Side-chain substitutions in an antibody Fv directed at an HdeA/HdeB family protein

The target was an HdeA/HdeB family protein from Marivita: MIRTAFATCALVLSLASPTVAQNAAKEAECRKQGQIATNIMSERKSGSNARRAERRVIRSLPDDANNYEVAIPALVAWIYSLPEDQMTPEVSNALYQACLAQ

The starting Fv, with heavy (H:) and light (L:) chains each numbered sequentially: VH: QVQLQQSGPRLVRPSQTLSLTCAISGDSVTRLVILWSWIRQSPSRGLEWLGRTAGNAPGNNDYAVSVKSRITVNPDTSRNQFTLQLNSVTPEDTALYYCARGGPFSQALDIWGQGTLVTVSS VL: QSALTQPASVSGSPGQSITISCTGTSSNIGLFNLVSWYQQHPDKAPKVLLYEVSKRASGVSSRFSGSKSGNTASLTISGLQAEDQADYHCSSILRSGVIVFGGGTKLTVL

All structures and binding outcomes described here were predicted by computation, and none was measured.

1. Mutation of V to L at position H:33, in CDR-H1, was predicted to be advantageous. Valine had rested against target L75 and L95. Leucine gave up L75, kept L95 and reached along the target's last helix to A98, C99 and the terminal Q102, so its extra length probably let it cover more of this largely nonpolar surface. Elsewhere, H:L32 gained target A98 and the L:L31 backbone formed a hydrogen bond to target N66, while L:K55 lost a salt bridge to target E29. This variant became the incumbent, the design on which further mutations were made.

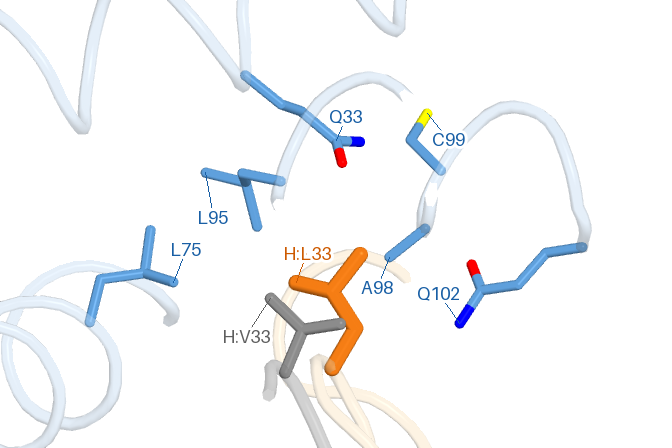
V to L at H:33, with the old side chain gray, the new one orange, and target residues including L75, L95, A98, C99 and Q102 blue. Throughout, dashed lines are the polar contacts of just the one model drawn; the description keeps to bonds found in a majority of the models.

2. Changing F to A at position L:32, in CDR-L1, was predicted to be severely damaging. The phenyl ring had lain across target N66, E69 and V70, whereas alanine met only N67 and V70. The Fv shifted, and both H:L32 and H:L33 lost target A98. The broad ring may therefore have helped to position the whole binder. The incumbent was kept.

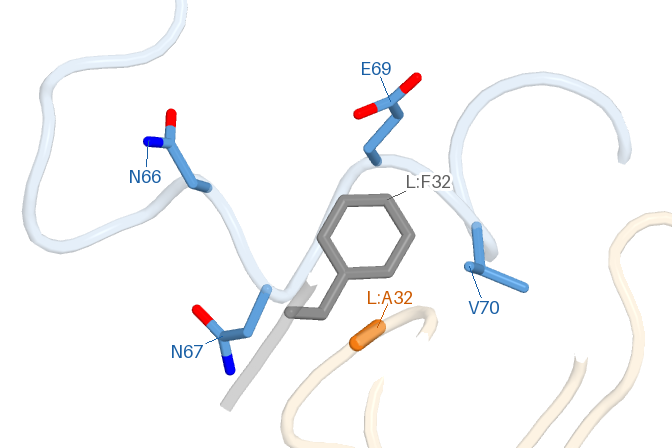
F to A at L:32, with target N66, N67, E69 and V70.

3. For R to P at position L:95, in CDR-L3, the prediction was severe damage. Arginine had lain against target E69 and formed a salt bridge with it, but proline merely grazed target V70. The binder moved, again drawing the CDR-H1 leucines off target A98. Loss of the charge pair was a likely cause, although proline could also have constrained the loop. Arginine stayed.

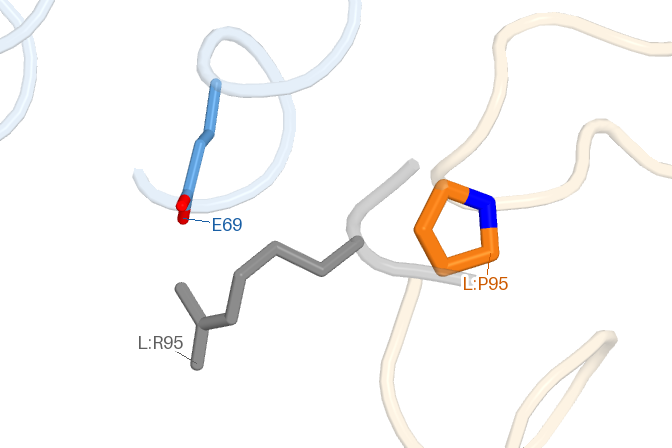
R to P at L:95, with target E69.

4. Mutation of R to T at position L:95 was also predicted to be severely damaging. Short and neutral, threonine replaced the salt bridge with no lasting target contact, and H:L32 lost target A94, L95 and A98. A salt bridge between L:K55 and target E29 returned without rescuing the variant, which was discarded. Since threonine lacks proline's backbone restriction, the result pointed to the missing arginine as the common cause.

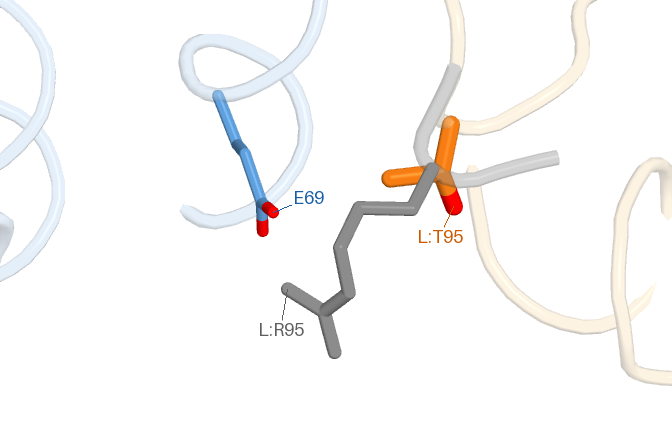
R to T at L:95, beside target E69.

5. The change of F to N at position L:32 was predicted to be highly damaging. No reliable placement of the Fv emerged, so there were no new contacts to compare with those of the ring at target N66, E69 and V70. A small polar amide was apparently no substitute for an aromatic face, even beside polar target residues. Phenylalanine was retained.

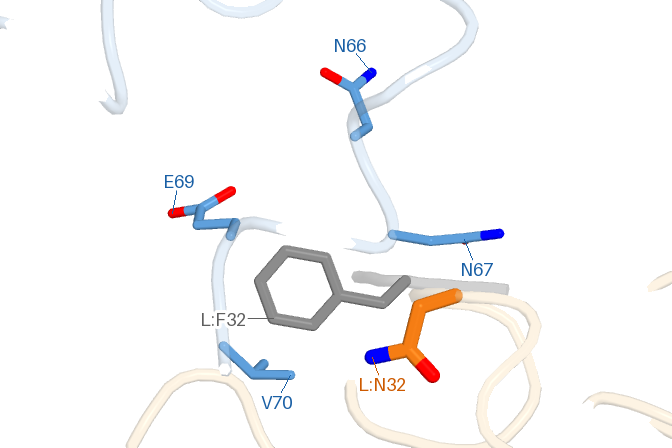
F to N at L:32, with target N66, N67, E69 and V70.

6. With R to L at position L:95, the predicted effect was severely damaging. The variant's binding geometry was too uncertain for contacts to be assigned. Leucine offers hydrocarbon bulk but cannot pair with the carboxylate of target E69, which suggested that arginine's charge and reach mattered more than its nonpolar stem. The incumbent stood.

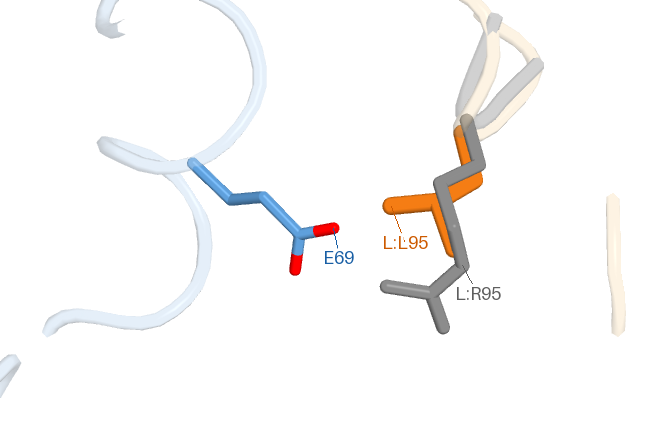
R to L at L:95, overlaid on the earlier design's pose, with target E69.

7. Mutation of F to Y at position L:32 was predicted to be tolerated, with little net change. Tyrosine preserved the contacts with target N66, E69 and V70 and added a hydrogen bond to E69, while L:R95 lost its close packing against that glutamate. Taken with alanine and asparagine, this implied that the aromatic ring was the useful feature and the hydroxyl optional. The mutation was not carried forward.

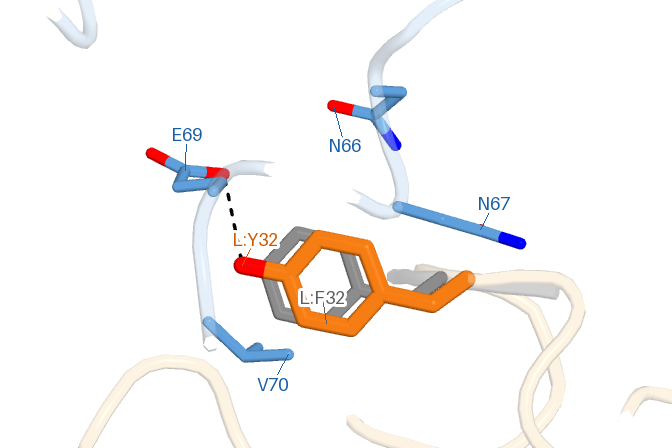
F to Y at L:32, near target N66, N67, E69 and V70.

8. Changing F to L at position H:105, in CDR-H3, was predicted to be damaging. Phenylalanine had sat among target Q33, Y68, A71 and L75. Leucine kept Q33 and Y68 but exchanged A71 and L75 for L95, and the Fv settled differently, with H:L32 and H:L33 leaving target A98. The smaller branched chain probably filled this space less well than the flat ring, which was kept.

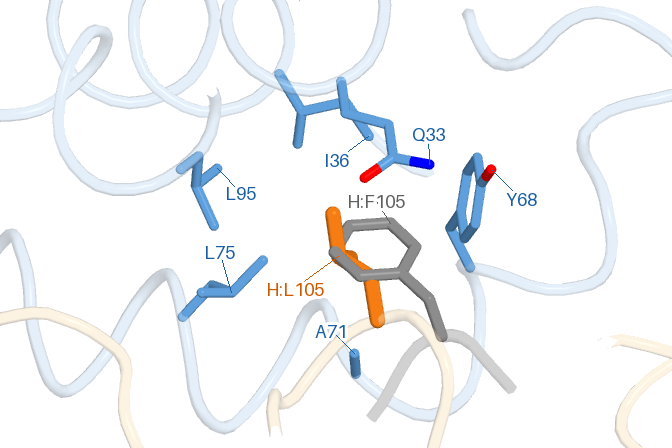
F to L at H:105, among target Q33, I36, Y68, A71, L75 and L95.

9. The mutation L to Y at position H:33 was predicted to be tolerated. Tyrosine held target L95 and A98 but touched L75 and W78 in place of C99 and Q102, and the L:L31 hydrogen bond to target N66 disappeared. The site seemed to accept different large side chains, both of which reached A98 where valine had not. With no clear gain, leucine remained.

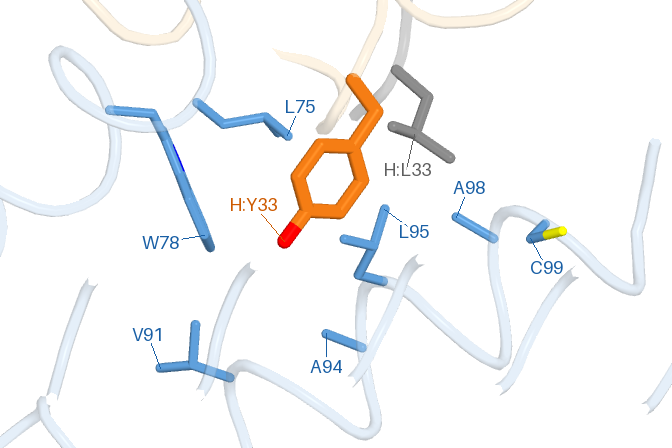
L to Y at H:33, with target residues including L75, W78, L95, A98 and C99.

10. For I to V at position L:93, in CDR-L3, the predicted effect was advantageous. Both side chains touched only target V70, so the local contacts did not explain the gain. Farther away, H:N60 gained a hydrogen bond to the backbone of target A74 and L:F32 reached target N67, while H:L32 lost target L95 and H:A57 lost target A77. The smaller residue may have eased the overall fit. This variant became the incumbent.

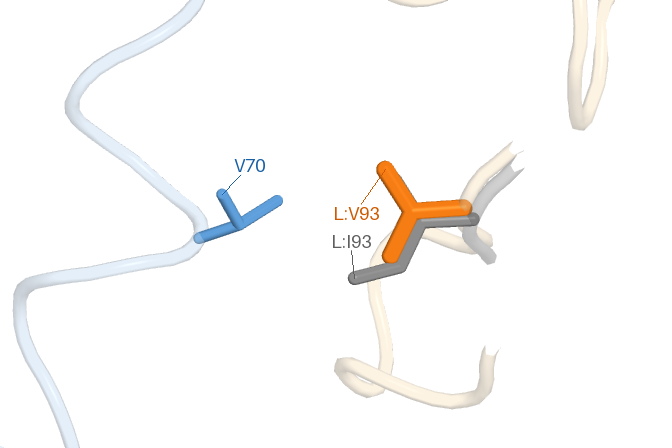
I to V at L:93, beside target V70.

11. Mutation of L to Y at position H:32, in CDR-H1, was predicted to be damaging. Leucine had touched target W78, A94 and A98, and tyrosine failed to keep A98. Its neighbour H:L33 gained target L75 but lost A98, C99 and a backbone hydrogen bond to Q102. The bulkier ring perhaps displaced the loop from the end of the target helix. The incumbent was unchanged.

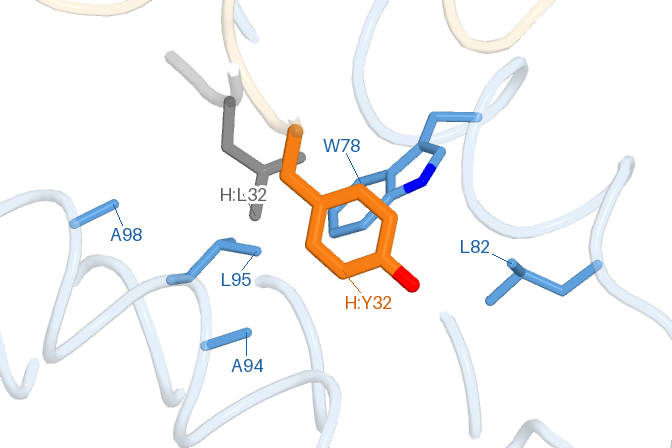
L to Y at H:32, with target W78, L82, A94, L95 and A98.

12. The change of N to Y at position H:60, in CDR-H2, was predicted to be advantageous. Asparagine had contacted target A74 and A77 and hydrogen-bonded to the A74 backbone. Tyrosine lost that bond but covered P73 as well as both alanines, and H:A57 regained target A77. Proline and alanine present a low, nonpolar surface, which plausibly suited a flat ring better than an amide. The mutation was carried forward.

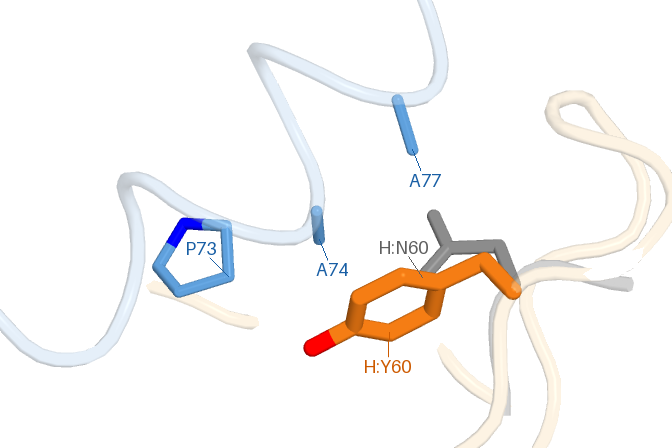
N to Y at H:60, with target P73, A74 and A77.

13. Changing N to G at position L:33, in CDR-L1, was predicted to be neutral. Asparagine had made a backbone hydrogen bond to target N67, whereas glycine made no persistent target contact. That bond evidently contributed little, perhaps because water could satisfy the same groups. The incumbent kept its asparagine.

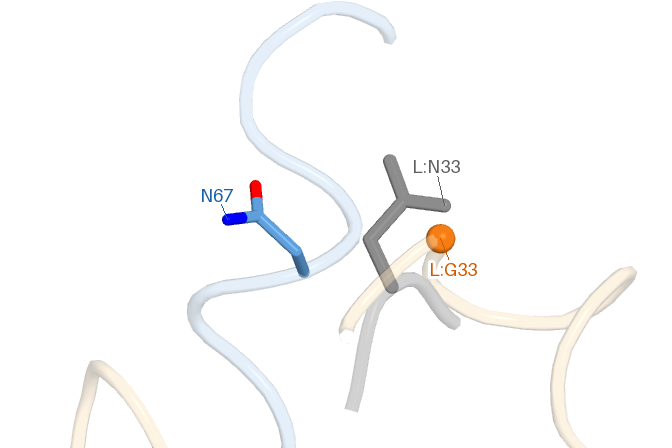
N to G at L:33, beside target N67.

14. Mutation of N to M at position H:56, in CDR-H2, was predicted to be tolerated, without clear benefit. Methionine leaned on target W78 just as asparagine had and found no further partner. Greater hydrophobicity alone seemed to add little here, and the mutation was set aside.

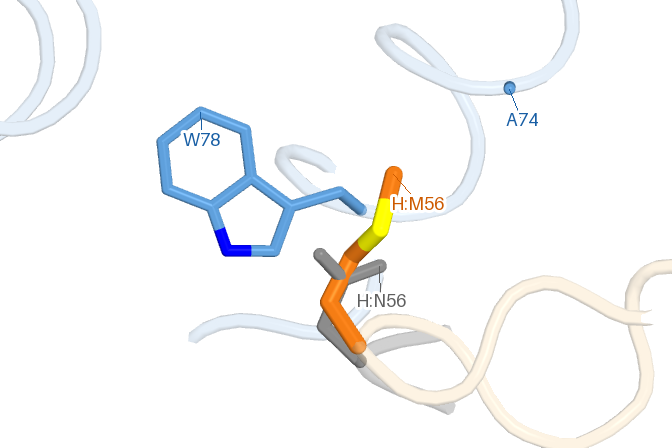
N to M at H:56, with target A74 and W78.

15. With P to L at position H:104, in CDR-H3, the predicted effect was advantageous. Proline had touched only target A71, while leucine extended to A74 and L75 on the next helical turn. The wider nonpolar contact probably outweighed the loss of the H:L33 backbone hydrogen bond to target Q102, although freeing the loop from proline may also have helped. This variant became the incumbent.

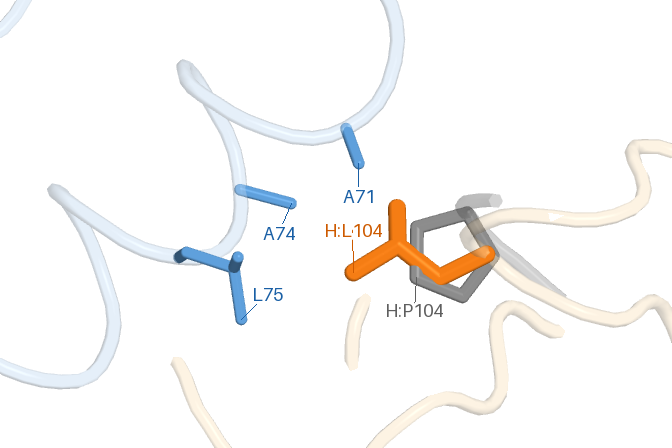
P to L at H:104, with target A71, A74 and L75.

The best design overall combined V to L at H:33, N to Y at H:60, P to L at H:104 and I to V at L:93. It was predicted to be far better than the start, and its interface was modelled with confidence.

Its sequence was: VH: QVQLQQSGPRLVRPSQTLSLTCAISGDSVTRLLILWSWIRQSPSRGLEWLGRTAGNAPGYNDYAVSVKSRITVNPDTSRNQFTLQLNSVTPEDTALYYCARGGLFSQALDIWGQGTLVTVSS VL: QSALTQPASVSGSPGQSITISCTGTSSNIGLFNLVSWYQQHPDKAPKVLLYEVSKRASGVSSRFSGSKSGNTASLTISGLQAEDQADYHCSSVLRSGVIVFGGGTKLTVL

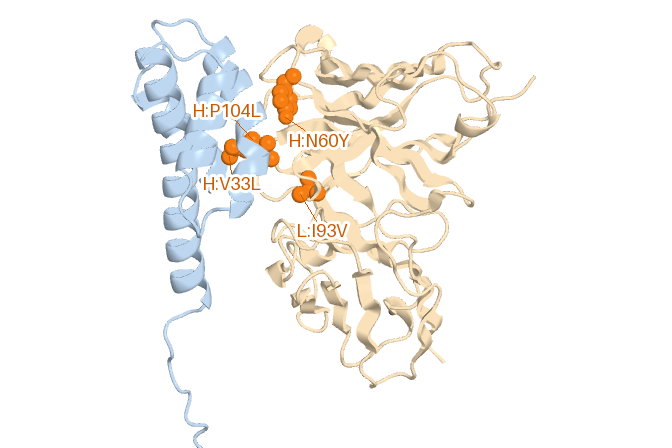
The final complex, with the target pale blue, the binder pale orange and the side chains that differ from the start as orange spheres.

Against this target, the predictions favored broad nonpolar coverage of the helices by the heavy chain. That meant leucine or tyrosine at H:33 against target L95 and A98, tyrosine at H:60 over target P73, A74 and A77, and leucine at H:104 along target A71, A74 and L75. Shape also mattered, since phenylalanine was preferred to leucine at H:105, but leucine to tyrosine at H:32. In the light chain, the predictions favored an aromatic ring at L:32 across target N66, E69 and V70, arginine at L:95 to pair with E69, and the smaller valine at L:93 beside V70. Positions H:56 and L:33 were indifferent to the substitutions tried, and individual hydrogen bonds appeared to count for less than close fit. The changes most to be avoided were a small side chain at L:32 and an uncharged one at L:95.